A nanobody against a clostridial ribonuclease H

The target, ribonuclease H from Clostridia (possibly a single domain of it): MKVNIYLETDKQCQACIQRKYGYVIEIMHHGQIVTREGFGCVVSTYHQCNLQALAEALARFHSSCEICIHTKDTFVASRVLRISDLAAGGFKDTKGNEIKNADEWRKVYQPIDRLKLEVSSSAGTHSYSQWLQEEMIKHGDS

The starting binder, a nanobody of 113 residues: DVQLVESGGGLVQPGGSLRLSCAASESITSFPLMAWYRQGPGEQRELVAVIFSSGYTEYADSVKGRFTISRDNAKNMVYLLMSNLRPEDTAVYYCNRNAGSPWGQGTQVTVSS

Predicted structure:
Amino acid sequence: MKVNIYLETDKQCQACIQRKYGYVIEIMHHGQIVTREGFGCVVSTYHQCNLQALAEALARFHSSCEICIHTKDTFVASRVLRISDLAAGGFKDTKGNEIKNADEWRKVYQPIDRLKLEVSSSAGTHSYSQWLQEEMIKHGDS
Amino acid sequence: DVQLVESGGGLVQPGGSLRLSCAASESITSFPLMAWYRQGPGEQRELVAVIFSSGYTEYADSVKGRFTISRDNAKNMVYLLMSNLRPEDTAVYYCNRNAGSPWGQGTQVTVSS
């Protein structure tokens, strides 16, 4: 079974500020389409916000499947493909220091490892980008 | 849950056209997509067409080039324009925001000479 996860944020600047995020989980199974959506806010950097959205989406998974992560955040899209390598290194660099955003990456890794999810990614604007942006405007800070 | 009412079905000859309508009880812009499905006699329900909130559309191979999904956000309506109809298009047609959401009664389309 293949599942698509689509991420968006309201702001793309790099500062650590209050941000909104949203995701769509899209399941295509036996000629049917099912979506599940979620929204939230966080005080974080851009990358941390995308990782928060991803972690929340993955927390809703309960069985093994293939996933494709769609995001404008090319850093997240690229690095998630090597998440098992990051985990094997303890989320630390060669000097023993934690990698940037290690806590966020651990939260993403946990369901991937527990459920043995097969991970791919696609960087750029996606089919739900506009809808997520518009919905984040309607949702107040929560 | 959104309430969905399908209409516009009927009996039509092969090669004919019909326009199906779907009236939603909530704003359709609140959903990331809307879709049309159909279920023929003794068959499982199958996806026919999808319209995303962006306006992007996708179709089942069996209807591509013959069916057009569209929507009117101001009227909370989704449409399926069916042209060049064939006997195998005979089915009950349903609209939905999500296959996991409750289904409406559907609208019967029968293509017969």
């Amino acid at each position: 079974m293949k599942v698509n996860i689509y991420l968006e944020t309201d702001k793309q600047c790099q500062a650590c500020i209050q941000r909104k995020y949203g995701y769509v989980i899209e399941i295509m199974h036996h000629g049917q389409i099912v979506t599940r959506e979620g929204f939230g806010c966080v005080v974080s950097t851009y990358h941390q916000c995308n990782l928060q959205a991803l972690a929340e989406a993955l927390a809703r998974f309960h069985s093994s499947c293939e996933i494709c992560i769609h995001t404008k955040d090319t850093f997240v899209a690229s690095r998630v493909l090597r998440i098992s390598d990051l985990a094997a290194g303890g989320f630390k660099d060669t000097k023993g220091n934690e990698i940037k955003n290690a806590d966020e990456w651990r939260k993403v890794y946990q369901p991937i490892d527990r459920l043995k999810l097969e991970v791919s990614s696609s960087a750029g604007t996606h089919s739900y980008s506009q809808w997520l942006q518009e919905e984040m405007i309607k949702h107040g800070d929560s | 849950d959104v309430q969905l009412v399908e209409s516009g079905g009927g009996l039509v000859q092969p090669g004919g056209s019909l326009r199906l309508s779907c009236a939603a009880s909530e704003s359709i812009t609140s959903f990331p997509l809307m879709a049309w499905y159909r279920q023929g006699p003794g068959e499982q329900r199958e996806l026919v067409a999808v319209i995303f909130s962006s306006g992007y559309t996708e179709y089942a191979d069996s209807v591509k080039g013959r069916f057009t999904i569209s929507r009117d956000n101001a009227k909370n309506m989704v449409y399926l324009l069916m042209s060049n109809l064939r006997p195998e298009d005979t089915a009950v047609y349903y609209c939905n925001r999500n296959a996991g959401s409750p289904w409406g009664q559907g609208t019967q389309v029968t293509v017969s000479s």

Residues are numbered sequentially along each chain, with no antibody numbering scheme. Every structure and binding outcome here came from prediction, and nothing was measured.

The site combined a strand edge, roughly target Q32 to E37, with a helix bearing target Y128, Q130, W131 and E135. The binder's CDR3 and framework residues Y37 and L47 lay along the strand and the loop before it, while CDR2 met the helical side. In CDR1, P32 and L33 reached both elements, and the backbone at T29 and F31 hydrogen-bonded to target W131. Each step mutated the best binder so far, the incumbent, and was compared with it.

Step 1. P32R+R97P replaced a proline that packed against target T35, E37, Y128 and W131, and an arginine that formed a salt bridge with target E37. The variant came out far behind in the prediction, with no reliable pose. A long, charged side chain may have fitted the proline's niche poorly, and the new proline may have distorted CDR3.

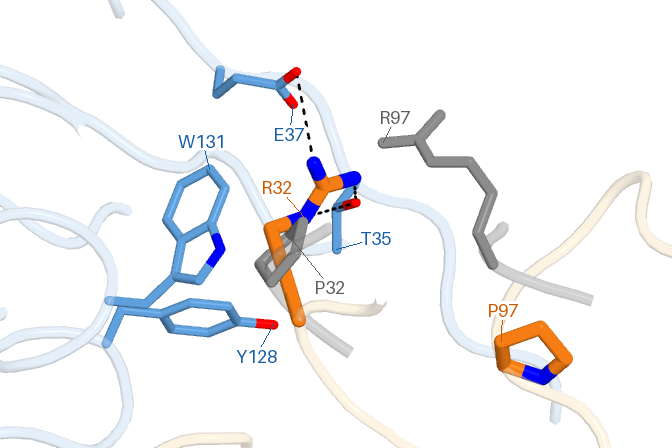
P32R+R97P beside target T35, E37, Y128 and W131, with old side chains gray, new ones orange and target residues blue. Throughout, dashed lines are the polar contacts of just the one model drawn; the description keeps to bonds found in a majority of the models.

Step 2. L33W+R97M changed the same arginine and a leucine resting on target I33, T35 and Y128. Predicted affinity fell sharply, and the binder could not be placed with confidence. Tryptophan may have been too bulky between strand and helix, though methionine also gave up the salt bridge.

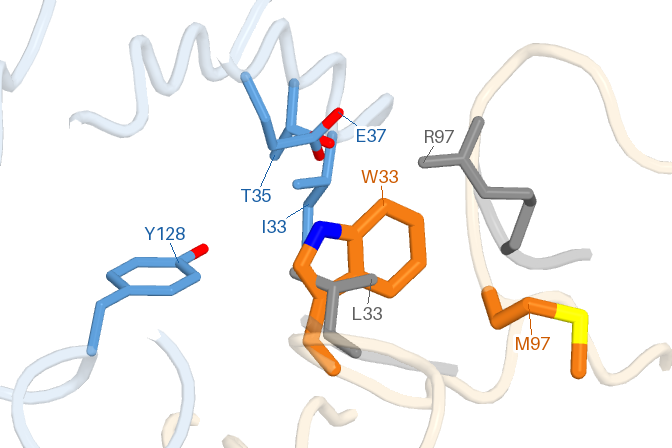
L33W+R97M with target I33, T35, E37 and Y128.

Step 3. S30V+L33N altered that leucine again, along with a serine that grazed target W131 and E135. This binder was predicted to bind far worse, and no convincing complex emerged. Polar asparagine plausibly suited the leucine's largely nonpolar surroundings badly, although the valine's share was unknown.

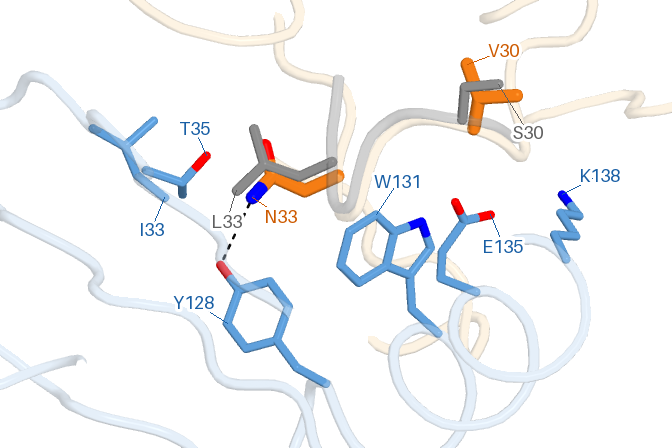
S30V+L33N with target I33, T35, Y128, W131, E135 and K138.

Step 4. In F52Y+A99V, the phenylalanine had packed on target S127 and Y128, while the alanine had touched target Q32 and paired backbone to backbone with target I33. The modelled interaction got weaker. Binder Y52 kept the packing and added a hydrogen bond to target E26. Binder V99 touched target Q32 and V34 but lost the backbone pairing, which may have cost more than the new contacts repaid.

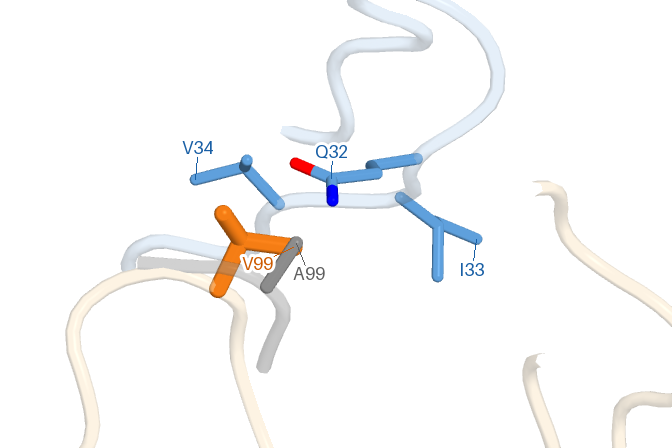
A99V with target Q32, I33 and V34.

Step 5. S54N+Y56G changed two CDR2 residues: a serine that brushed target S127 and Q130, and a tyrosine with no lasting target contact. Predicted affinity rose greatly, and the variant became the incumbent. Binder N54 packed on target Q130, G56 made no steady contact, and L47 picked up target M28. Meanwhile binder R97 lost its salt bridge, and L33 and N98 lost their contacts with target T35. These shifts hardly explained so large a gain; asparagine's longer reach or a more flexible CDR2 may have helped.

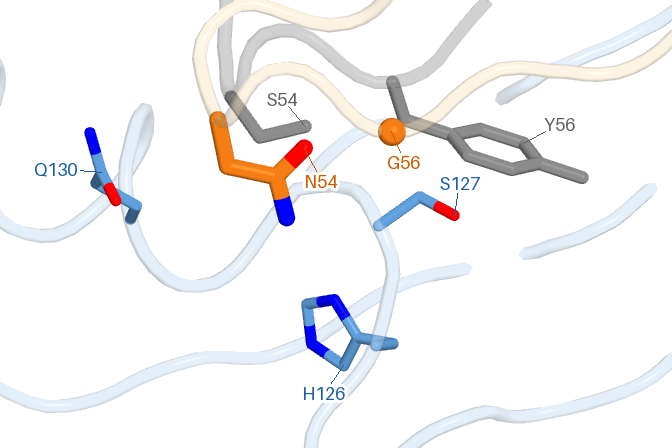
S54N+Y56G with target H126, S127 and Q130.

Step 6. V50T+N96L replaced a valine without steady target contact and an asparagine at the fringe of target Q32. Predicted affinity was much lower. Binder T50 just reached target I33, and L96 held no contact. Elsewhere the binder gained packing on the strand at target I33 and T35, but lost helical-side contacts from L33 to target Y128, F52 to S127 and N54 to Q130. The mutations may have tilted it away from the helix.

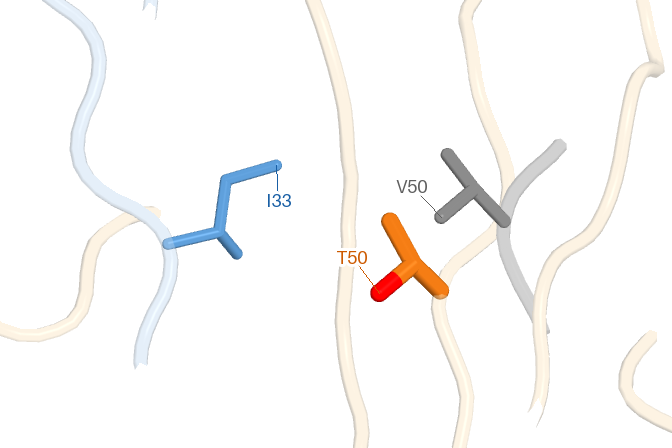
V50T with target I33.

Step 7. F52D+N96H changed the ring that lay on target S127 and Y128, and the asparagine near target Q32. The variant was predicted to bind much worse and had no dependable pose. Aspartate removed the aromatic surface and would have put negative charge near target E26, a likely penalty whatever the histidine did.

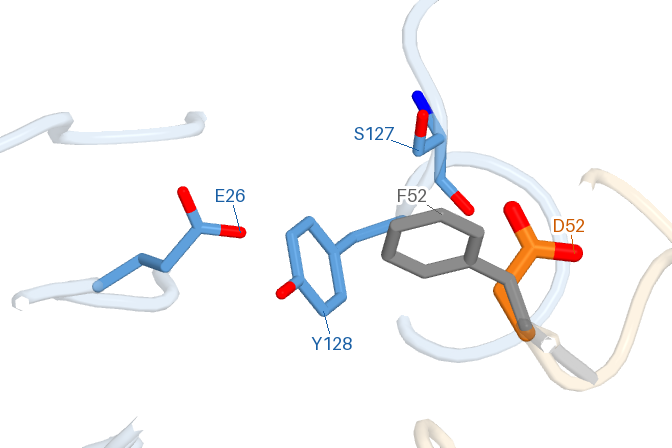
F52D with target E26, S127 and Y128, the variant laid onto the incumbent's pose.

Step 8. F52E+N96Y revisited both positions and the same target neighbours. It came out far behind in the prediction, again without a trustworthy pose. The longer acid presumably shared aspartate's drawbacks, though a bulky tyrosine at binder position 96 could also have hurt.

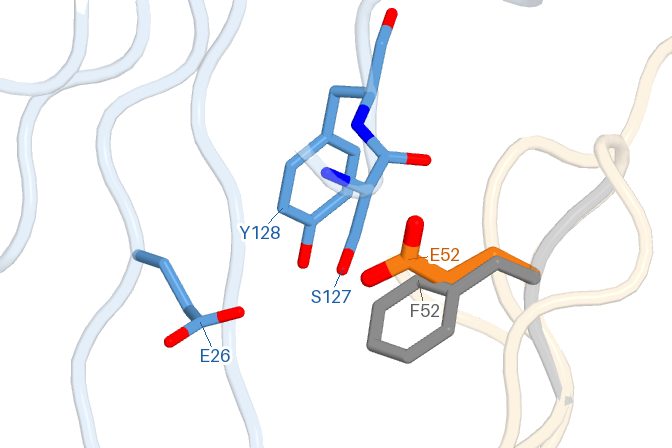
F52E with target E26, S127 and Y128, the variant laid onto the incumbent's pose.

Step 9. F31Q+A35V replaced a phenylalanine whose backbone hydrogen-bonded to target W131 and an alanine that skimmed target I33. The modelled interaction got much weaker. Both contacts survived, and binder L47 added packing on target I33, so the contacts did not account for the loss. The original side chains may have supported the shape of CDR1 from within the nanobody.

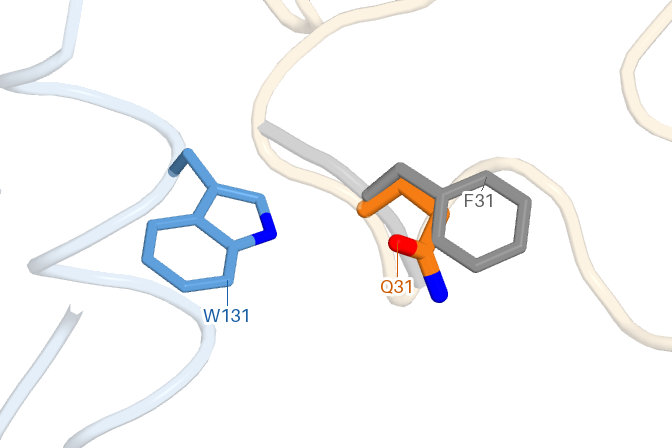
F31Q with target W131.

Step 10. S30L+R97G changed a serine that grazed target W131 and an arginine that by now only brushed target Q32 and I33. Predicted affinity was essentially unchanged, and the incumbent stayed. Binder L30 and G97 remained marginal, near target W131 and I33 respectively. With its salt bridge already gone, the arginine apparently had little to contribute.

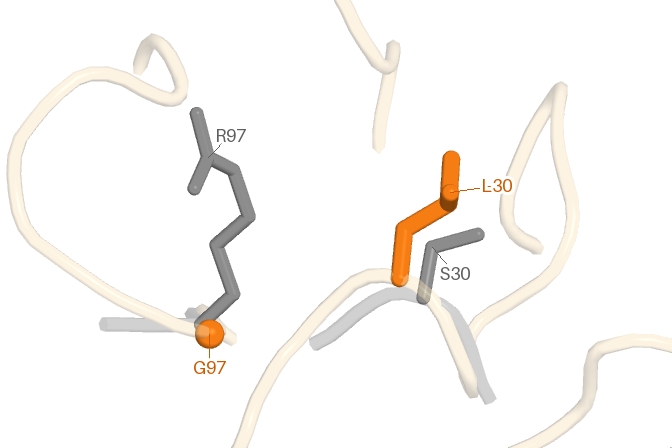
S30L+R97G, with no target residue near enough to be drawn.

Step 11. S30I+L33W altered the serine beside target W131 and the leucine packed on target I33 and Y128. Predicted affinity fell steeply, and the binder adopted a different pose. There binder I30 packed on target Q130, W131 and E134, while W33 touched target I33 and hydrogen-bonded to Y128. Together with step 2, this suggested that tryptophan did not fit the original arrangement, and that new contacts were no guarantee of improvement.

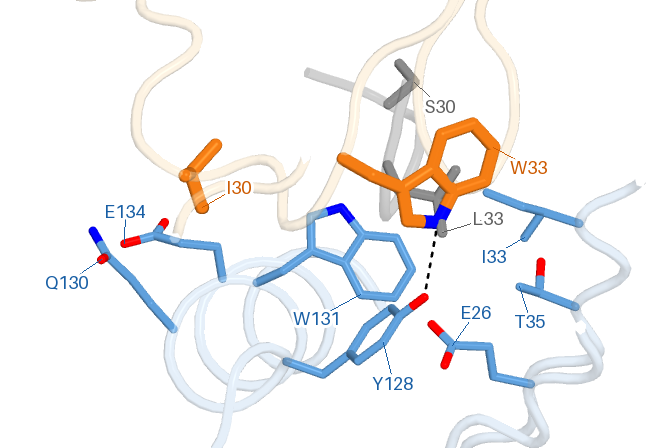
S30I+L33W with target E26, I33, T35, Y128, Q130, W131 and E134.

Step 12. S53R+N96K put basic residues in place of a serine packed on target W131 and the asparagine near target Q32. The variant came out about level in the prediction and was not kept. Binder R53 packed on target Q130 and W131 and formed a salt bridge with E134, while K96 packed on target Q32. Backbone hydrogen bonds appeared from binder S30 to target W131 and from N98 to target T35. However, binder T29 and F31 lost theirs to W131, and L47 left target M28, so gains and losses may have cancelled.

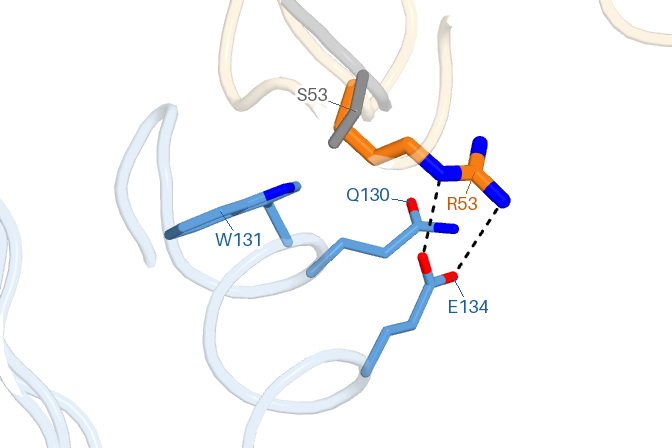
S53R with target Q130, W131 and E134.

Step 13. P32T+F52D replaced the proline on target T35, Y128 and W131 and the phenylalanine on target S127 and Y128. The binder was predicted to bind far worse and found no credible pose. Two rings that had lain against target Y128 were gone, and either loss might have been enough.

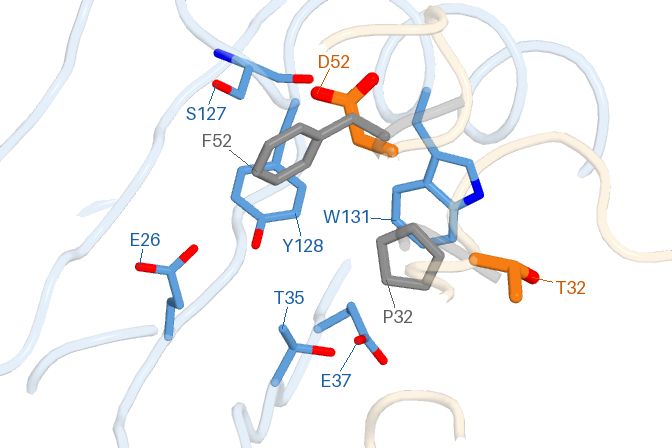
P32T+F52D with target E26, T35, E37, S127, Y128 and W131, the variant laid onto the incumbent's pose.

Step 14. S30K+G100D changed the serine grazing target W131 and a CDR3 glycine with no steady contact. Predicted affinity rose, and this variant became the incumbent. Binder D100 packed on target V34 and formed a salt bridge with R36, while K30 only brushed target W131 and E135. Binder N98 regained its hydrogen bond to the backbone of target T35, and L47 packed on target I33. The new charge pair was the likeliest explanation, though neither mutation was tested alone.

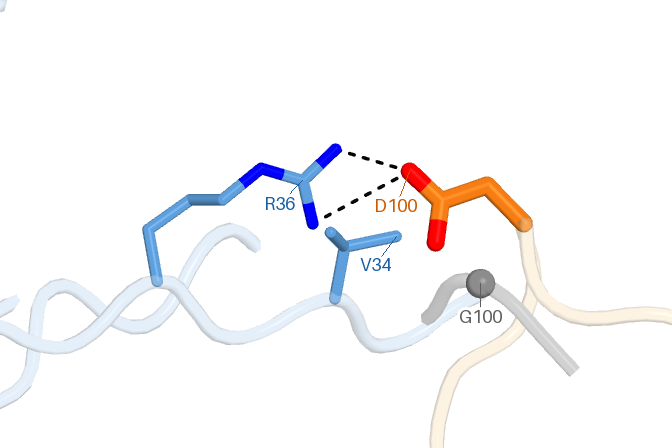
G100D with target V34 and R36, the old binder laid onto the new pose.

Step 15. P32I+N98M replaced the proline nestled among target T35, E37, Y128 and W131, and an asparagine that packed on target V34 and hydrogen-bonded to both backbone and side chain of T35. The modelled interaction got far weaker, leaving the pose unresolved. Methionine could not reproduce the asparagine's side-chain hydrogen bonding, and isoleucine lacked the ring that probably helped hold CDR1 in shape.

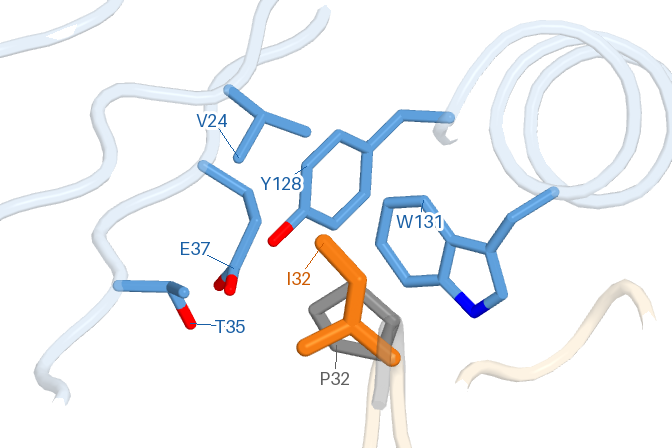
P32I with target V24, T35, E37, Y128 and W131.

The best design was the incumbent from step 14, carrying S30K+S54N+Y56G+G100D. It had a confidently modelled interface and was predicted to bind far better than the starting nanobody.

Its sequence: DVQLVESGGGLVQPGGSLRLSCAASESITKFPLMAWYRQGPGEQRELVAVIFSNGGTEYADSVKGRFTISRDNAKNMVYLLMSNLRPEDTAVYYCNRNADSPWGQGTQVTVSS

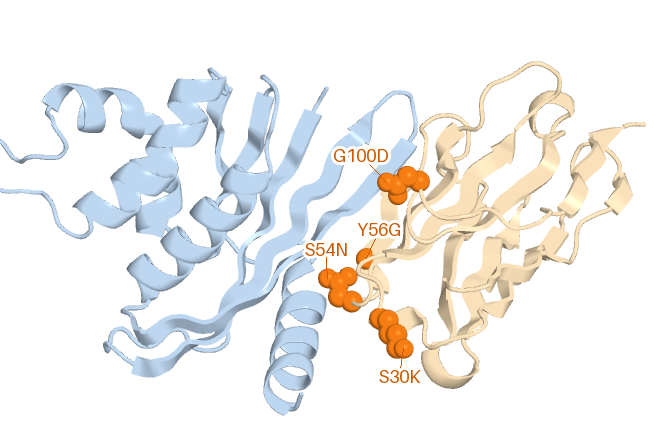
The whole final complex, with the target pale blue, the binder pale orange and side chains that differ from the start as orange spheres.

The predictions favored a binder that held strand and helix together, although mutations always came in pairs, so single-position preferences remain inferences. Between the two elements, they favored compact, nonpolar P32 and L33 against target I33, T35, Y128 and W131. On the helical side, they favored aromatic F52 on target S127 and Y128, N54 on target Q130 (paired with G56), and CDR1 backbone hydrogen bonds to target W131.

Along the strand, they favored small A99 pairing with the backbone of target I33, polar N98 bonding to target T35, and acidic D100 facing target R36. Framework residues Y37, R45 and L47 completed this side at target G31 to I33. Binder positions 30 and 97 looked more tolerant, and the salt bridge to target E37 appeared dispensable.

The changes to avoid, on these predictions, were replacing binder P32, putting a bulky or polar residue at 33, placing an acid at 52 near target E26, and trading backbone hydrogen bonds or helix contacts for extra packing elsewhere.